Side-chain replacements in a minibinder against a C_GCAxxG_C_C family protein

The target, a C_GCAxxG_C_C family protein from Eubacteriales, possibly a single domain of it: MLRDRVRDYYLVKDNNCAETTLHAIDDEYHLDLPEEAFKLVAGFGAGLGCGKTCGALCACIAALGKMSVGERAHATPGFKEQCAALVEKFTETLGDTECSALTQKYKKEETRCLDTVMLAADVFEEFAKERNA

The starting design, a 72-residue helical minibinder: LINFKEVLKAIQSVEDEEAREILEEAYVLWVTGKFKNPEEKERMREKLKENPEVQKAAKEDPHLRRLVKLFD

This is the structural model for those sequences.
């Protein structure tokens, strides 16, 4: 399960929620991401540093971009709607997209946002499974 | 495995414009998850079956074959 890949990155390797989520997806789906890709999502942690959009959600969207976009986003039919569908599924499952709200709901003293990251992983895995033809 | 990019690349290689448009419509239903809606699935299935250039493309390309099969 994709959620089983997040604990080590988050709790042992000390990656933030965005880095953790992208690493887990990279490993599971064999995206072959260069190291620089993880630096690009690092700023999404802690809700863009200010409690805004969940960094795990943003990393899921980054992974989706890697999987779907060939030449560019505007040359990829349905990509915006595909992203919106992922955000919709995330919202249905976790109840909100904002780091500040998700922290209130899921954060634990010892594991911090691990539960949020695990749920984000579940959402991404189900989203992908629904489209695995 | 999910191969969104390879399917899109294959669609873009189809010479017939009408066939490309039909396959792009199917592609959008797939990537958004709307292909699971039975009414959308059946409507798309009919469009795919009725176009000879779509059927020819699906015989010649495994990515297009998989896309078309989603609507069977």
């Amino acid at each position: 399960m994709l959620r089983d890949r997040v604990r080590d990155y988050y709790l042992v390797k000390d990656n933030n929620c965005a880095e953790t989520t992208l690493h887990a997806i990279d490993d599971e789906y064999h995206l072959d991401l260069p190291e620089e890709a993880f630096k690009l999502v690092a700023g999404f942690g802690a809700g863009l540093g200010c409690g805004k959009t969940c960094g795990a959600l943003c990393a899921c969207i980054a992974a989706l971009g890697k999987m779907s976009v060939g030449e560019r986003a505007h040359a990829t039919p349905g990509f915006k709607e595909q992203c919106a569908a992922l955000v919709e599924k995330f919202t249905e499952t976790l109840g909100d997209t904002e780091c500040s709200a998700l922290t209130q709901k899921y954060k634990k003293e010892e594991t911090r946002c691990l539960d949020t990251v695990m749920l984000a992983a579940d959402v991404f895995e189900e989203f992908a499974k629904e489209r695995n033809a | 495995l999910i191969n969104f990019k390879e399917v899109l690349k294959a669609i873009q290689s189809v010479e017939d414009e009408e066939a490309r448009e039909i396959l792009e419509e199917a592609y959008v239903l797939w990537v958004t998850g709307k292909f699971k809606n039975p009414e959308e699935k059946e409507r798309m299935r009919e469009k795919l079956k009725e176009n000879p250039e779509v059927q020819k493309a699906a015989k010649e390309d495994p990515h297009l074959r998989r896309l078309v099969k989603l609507f069977d």

The site takes in the target's helical stretch around Lys66, Met67 and Ser68, the loop carrying Thr76, Pro77 and Gly78, the helical Glu81 and Gln82, and the C-terminal residues Glu130 to Ala133. The binder meets it mainly with its N-terminus and first two helices. Every structure and binding outcome described here is a computational prediction, not a measurement. Each variant is built on and compared with the incumbent, the best design so far, and residues belong to the binder unless assigned to the target.

Leu8→Met with Gly33→Asn underperforms the starting design in silico. Leu8, in helix 1, rests on the target's Thr76 and Pro77, and methionine keeps only the proline. Asn33, in the loop after helix 2, gains a hydrogen bond to the target's Glu130 and packs against its Arg131, but the backbone of Thr32 loses its bond to that arginine. The new polar contact apparently does not cover the losses.

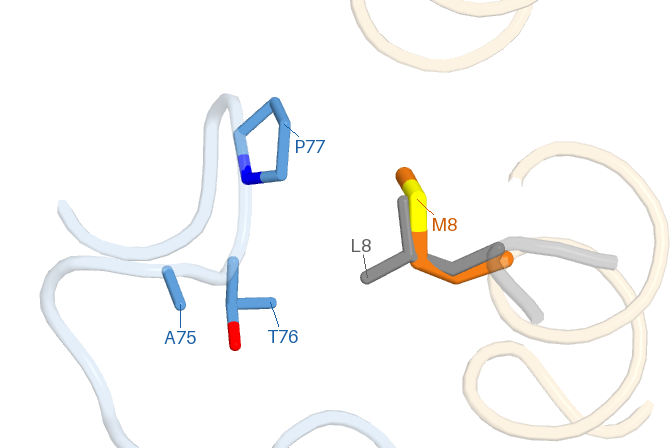
Leu8→Met beside the target's Ala75, Thr76 and Pro77, with the old side chain gray, the new one orange and target residues blue. Throughout, dashed lines are the polar contacts of just the one model drawn; the discussion ignores those that don't recur across predictions.

Leu8→Ala with Val28→Ala is predicted to be strongly deleterious. Val28, in helix 2, lies on the target's Pro77 and Gly78, so the two original side chains hold the same loop from different helices. Neither alanine keeps a steady contact, and new packing of Val31 on the target's Gly78 does not rescue the design. A methyl group is probably too short to cover this nonpolar surface.

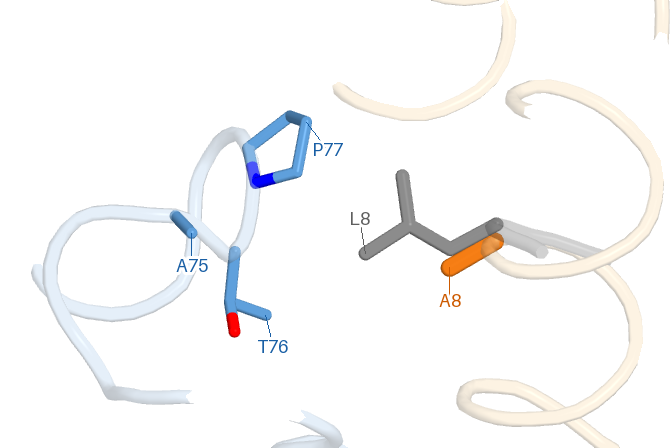
Leu8→Ala near the target's Ala75, Thr76 and Pro77.

Trp30→Glu with Phe35→Asn gives a much poorer predicted binder. Trp30, in helix 2, packs on the target's Arg131 and hydrogen-bonds to its backbone, while Phe35, in the following loop, only grazes the target's Glu130. The variant cannot be placed reliably on the target, so its contacts are unknown. Glutamate might seem a natural partner for arginine, but it offers neither the indole's broad face nor its hydrogen-bond donor.

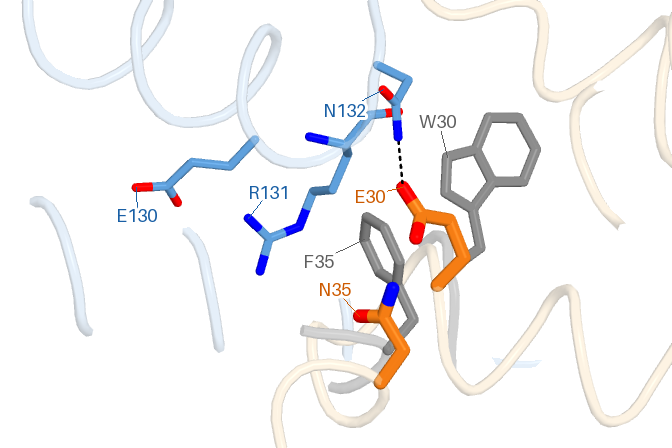
Trp30→Glu and Phe35→Asn with the target's Glu130, Arg131 and Asn132.

For Val31→Ser with Thr32→Tyr, the predicted effect is strongly negative. At the end of helix 2, Val31 packs on the target's Gln82 and Thr32 on its Glu81, and both use their backbones to bond to its Arg131. Again no dependable complex emerges. Serine removes packing surface and tyrosine adds considerable bulk, and either could disturb this close approach.

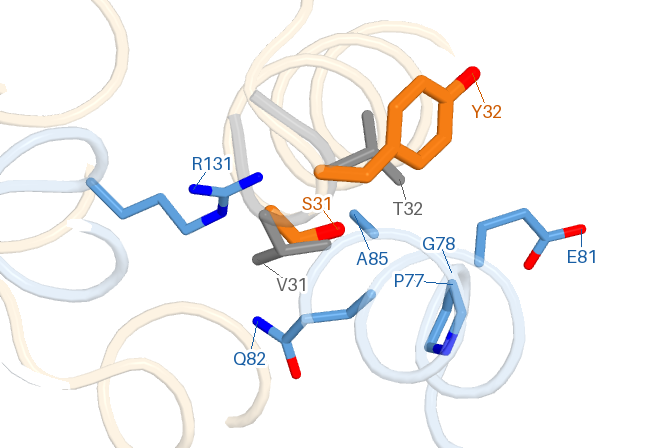
Val31→Ser and Thr32→Tyr among the target's Pro77, Gly78, Glu81, Gln82 and Arg131.

Ile2→Met with Val31→Thr outperforms the starting design in silico. Near the N-terminus, position 2 gives up packing on the target's Met67 and Ala128 for a backbone-to-backbone hydrogen bond with its Asn132, against which Leu1 now packs. Thr31 retains valine's contacts and adds a backbone bond to the target's Gln82. Threonine has valine's branched shape with a hydroxyl that may suit these polar neighbors, though the credit cannot be divided. Both replacements enter the new incumbent.

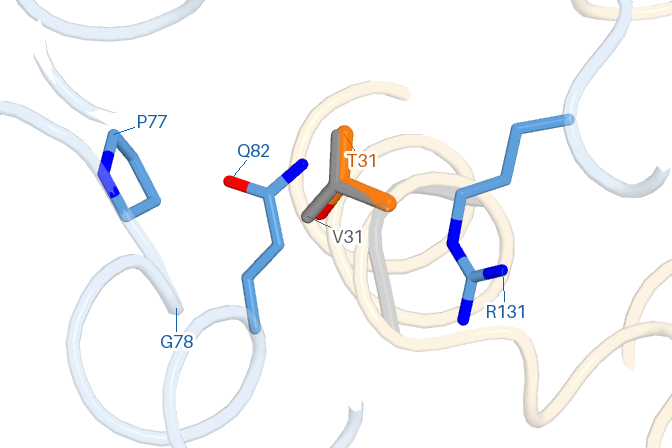
Val31→Thr with the target's Pro77, Gly78, Gln82 and Arg131.

The combination of Met2→Ile, Gln12→Glu, Val28→Lys and Thr31→Val underperforms by a wide margin in silico. It undoes the previous gain, with positions 2 and 31 returning largely to their earlier contacts. Glu12, in helix 1, loses glutamine's faint touch on the target's Ala75, and Lys28 reaches the target's Pro77 but no longer its Gly78. A long, charged side chain is plausibly a poor substitute for valine here, although the reversions confound the comparison.

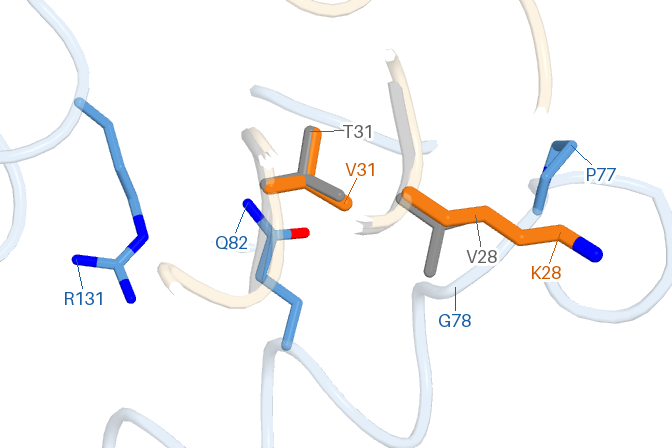
Thr31→Val and Val28→Lys near the target's Pro77, Gly78, Gln82 and Arg131.

Lys5→Leu with Leu8→Lys is predicted to be deleterious. Lys5, in helix 1, lies along the target's Met67, Ser68 and Val69 and donates a hydrogen bond to the backbone of its Lys66, despite the nearby like charge. Leucine keeps the packing and removes the repulsion, but cannot make the bond. Lys8 contacts the target's Thr76 and loses Pro77, and Thr31 lets go of the target's Gln82 backbone-mediated bond. The original arrangement seems to match chemistry to surface better.

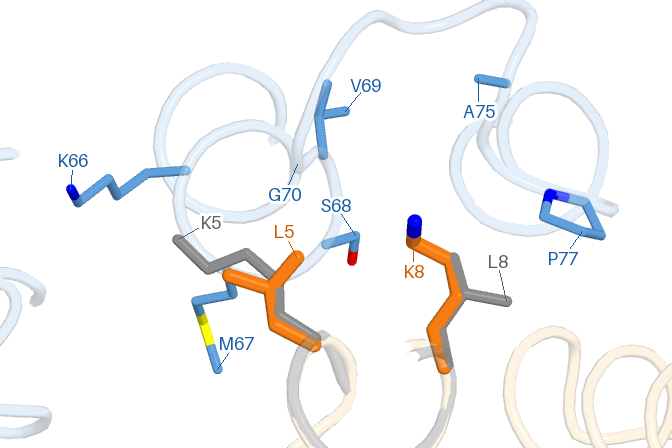
Lys5→Leu and Leu8→Lys with the target's Lys66 to Gly70, Ala75 and Pro77.

With Leu1→Ser and Lys56→Arg, the predicted effect is positive. The first residue shifts its packing from the target's Asn132 to its Ala133, while position 56, in helix 4, has no steady target contact before or after. A small polar residue may sit more comfortably at an exposed chain end, but the contacts do not really explain the gain. Both replacements are carried forward.

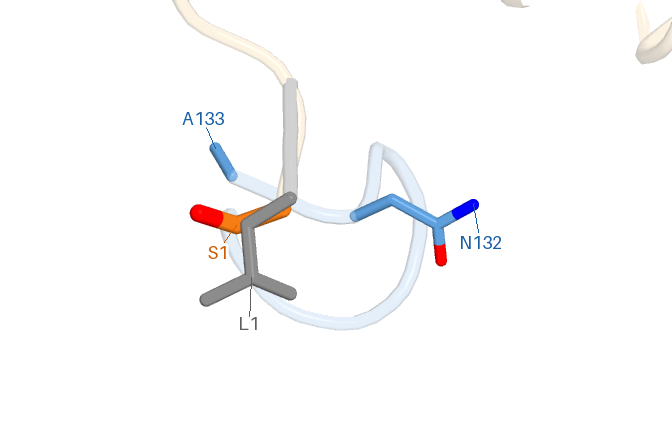
Leu1→Ser beside the target's Asn132 and Ala133.

Phe4→Gln with Lys5→Asp makes a far poorer predicted binder. Phe4, in helix 1, sits among the target's Met67, Ser68, Arg131 and Ala133, bridging separate parts of the site. Glutamine hydrogen-bonds to the target's Ser68 and Gln82 but packs only on the serine. Asp5 loses all of lysine's contacts and merely brushes the target's Gly70, and Leu8 and Thr31 also lose contacts. Neither new hydrogen bonds nor removal of a like charge appears to repay so much lost packing.

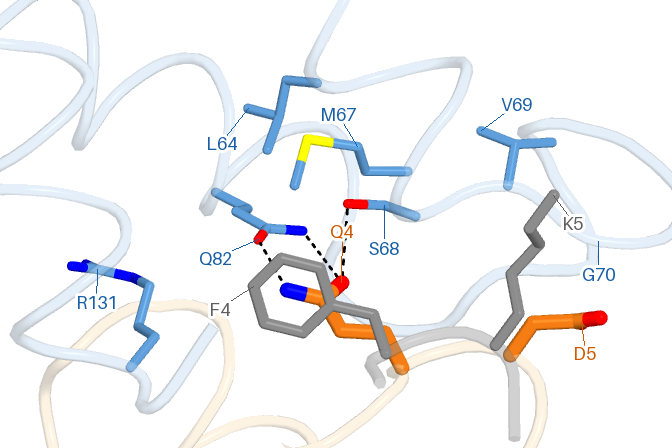
Phe4→Gln and Lys5→Asp with the target's Met67, Ser68, Gly70, Gln82 and Arg131.

Together, Met2→Gln, Leu8→Asn, Glu24→Leu and Leu70→His are predicted to be strongly deleterious. Gln2 loses methionine's hold on the target's Asn132, and Asn8 trades packing on the target's Thr76 and Pro77 for a hydrogen bond to its Ala75 backbone. Leu24, in helix 2, and His70, in helix 5, turn marginal contacts into packing on the target's Pro77 and Asn132, respectively. The losses at positions 2 and 8 are the likelier causes, and they could mask a benefit elsewhere.

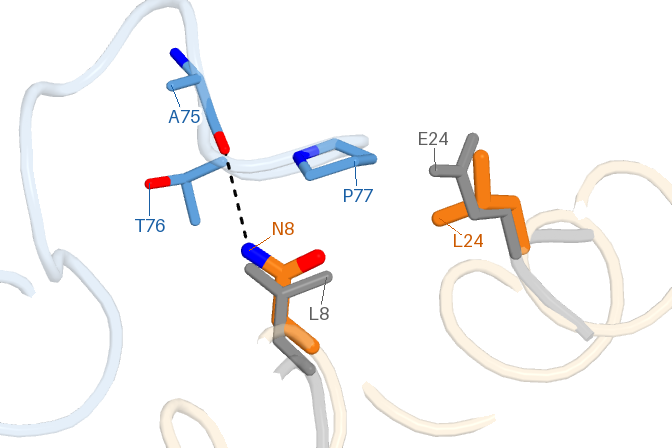
Leu8→Asn and Glu24→Leu around the target's Ala75, Thr76 and Pro77.

Tyr27→His with Gly33→Ala underperforms heavily in silico. Tyr27, in helix 2, packs on the target's Pro77, which the smaller histidine hardly reaches. Ala33, like glycine, only skims the target's Arg131, while Met2, Lys5 and Thr31 all lose contacts. Aromatic rings pack well against proline, so the smaller ring may matter, but the loop may also need glycine's backbone freedom, since both variants that replace Gly33 fall behind.

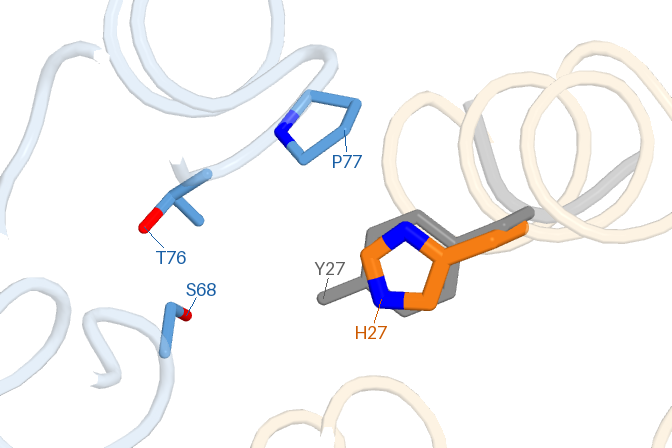
Tyr27→His near the target's Ser68, Thr76 and Pro77.

Pro62→Glu with Asp72→Gln is predicted to be neutral. Position 62 in helix 5 and position 72 at the C-terminus make no steady contact with the target in either form, which fits the unchanged outcome. The incumbent stays.

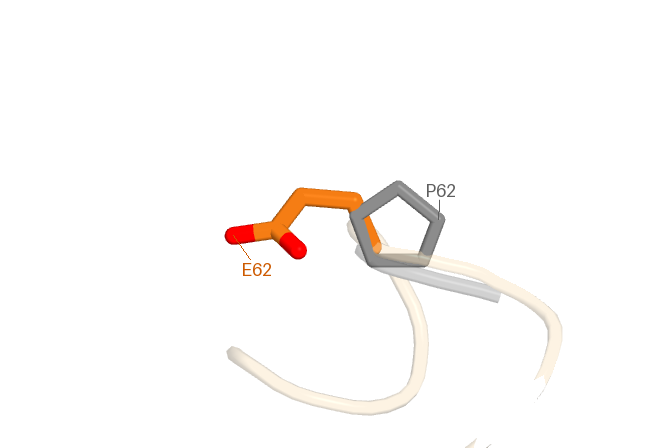
Pro62→Glu, with no target residue close enough to be drawn.

For Phe4→Trp with Pro62→Glu, the predicted effect is large and negative. Tryptophan keeps phenylalanine's partners and also reaches the target's Leu64, but Met2 loses its packing on the target's Asn132 and Tyr27 its packing on Pro77. Glu62 remains out of contact and was just tolerated in a different pairing, so suspicion falls on the tryptophan. The larger ring may wedge the binder away from its other contacts.

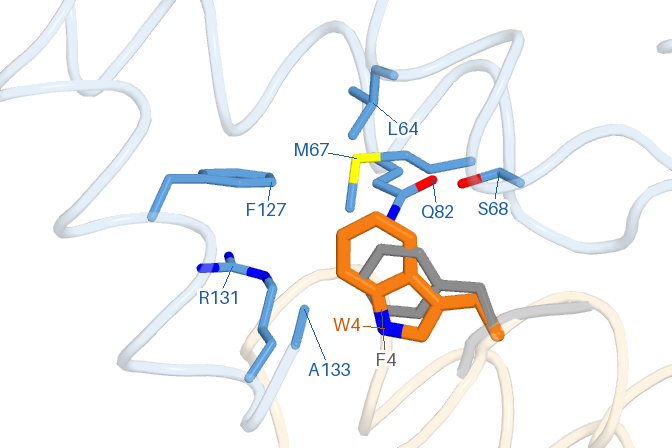
Phe4→Trp among the target's Leu64, Met67, Ser68, Phe127, Arg131 and Ala133.

Glu24→Thr, Glu50→Gly, Pro62→Glu and His63→Asp together give a better predicted binder. Thr24 packs on the target's Pro77, which glutamate scarcely touched, and a short, uncharged side chain plausibly suits that ring better. Position 50 in helix 3 and positions 62 and 63 in helix 5 stay clear of the target, though indirect effects cannot be excluded. Tyr27 loses its packing on the proline and Thr31 its bond to the target's Gln82, so neither contact looks indispensable. All four replacements pass into the incumbent.

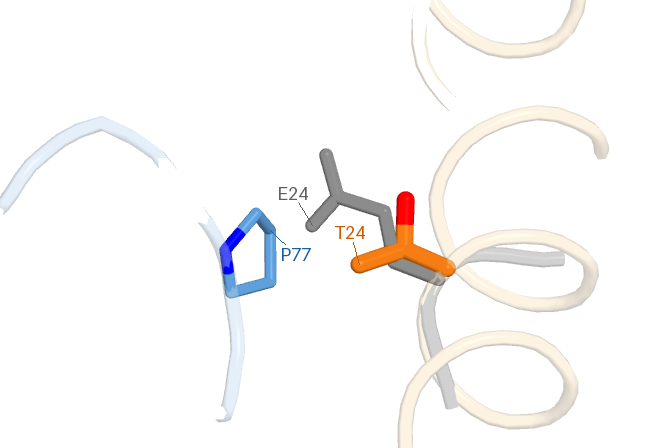
Glu24→Thr beside the target's Pro77.

Met2→Phe, Phe4→Leu, Lys5→Arg and Phe35→Leu in combination are predicted to be severely deleterious. The first three alter the segment that grips the target's Asn132, Arg131 and Lys66 to Val69, while Phe35 is peripheral to the interface. No binding mode is modelled with confidence, so the damage cannot be localized. Individually conservative as most of these replacements look, they are not tolerated together.

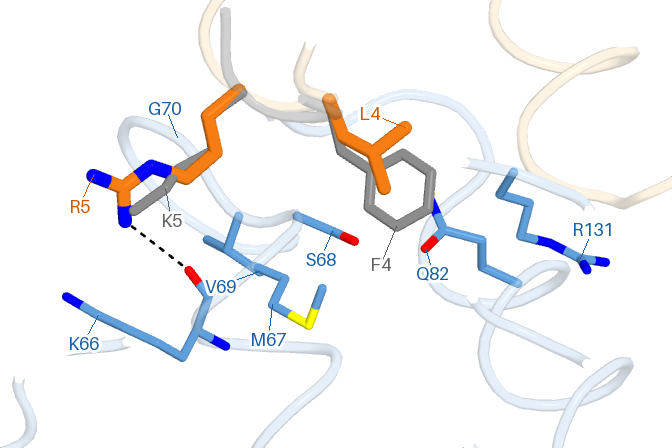
Phe4→Leu and Lys5→Arg with the target's Lys66 to Gly70, Gln82 and Arg131.

Phe4→Leu with Tyr27→Thr falls far behind the incumbent in silico. In the incumbent, Phe4 is well packed and Tyr27 lightly touches the target's Ser68, Thr76 and Pro77. The variant has no reliable placement on the target. Both variants containing Leu4 behave this way, which suggests that leucine cannot fill phenylalanine's space, although loss of the tyrosine may contribute.

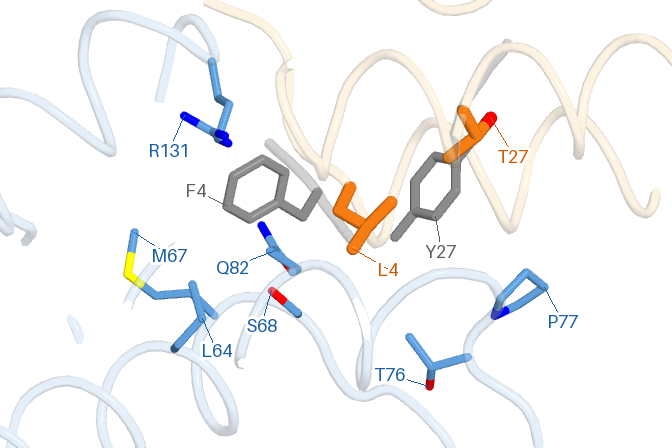
Phe4→Leu and Tyr27→Thr with the target's Met67, Ser68, Thr76, Pro77 and Arg131.

The best design overall carries Leu1→Ser, Ile2→Met, Glu24→Thr, Val31→Thr, Glu50→Gly, Lys56→Arg, Pro62→Glu and His63→Asp. It is a far better predicted binder than the start, and its interface is modelled with confidence.

Its sequence: SMNFKEVLKAIQSVEDEEAREILTEAYVLWTTGKFKNPEEKERMREKLKGNPEVQRAAKEDEDLRRLVKLFD

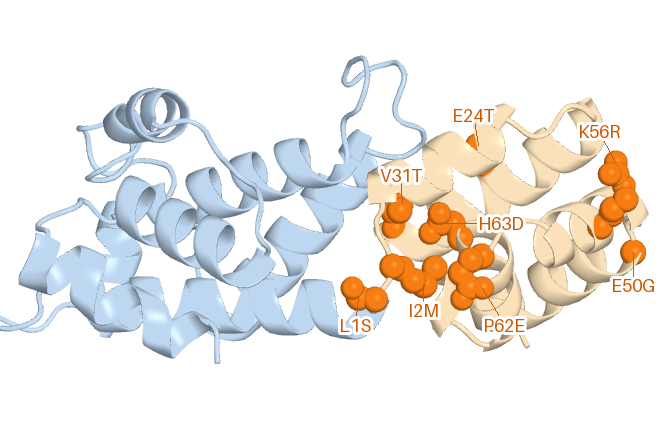
The whole final complex, with the target pale blue, the binder pale orange and side chains that differ from the start as orange spheres.

The predictions favor phenylalanine at position 4, between the target's Met67, Ser68 and Arg131; variants with a larger, smaller or polar residue there all do much worse. Beside it they favor Lys5, whose long chain packs and whose amine reaches the target's Lys66 backbone. The target's Pro77 loop is best covered by compact, uncharged side chains, namely Leu8, Thr24 and Val28, with Tyr27 nearby. Around the target's Arg131, Glu81 and Gln82, the preferred arrangement is Trp30 followed by small branched residues, Thr31 and Thr32, whose backbones bond to the arginine, and then Gly33. Ser1 and Met2 lie along the target's C-terminus.

Since replacements were tested in groups, these preferences are inferences. On that footing, the things to avoid are shrinking or charging positions 8 and 28, removing the aromatic rings at 4 and 30, adding bulk at the end of helix 2, and trading established packing for a new hydrogen bond.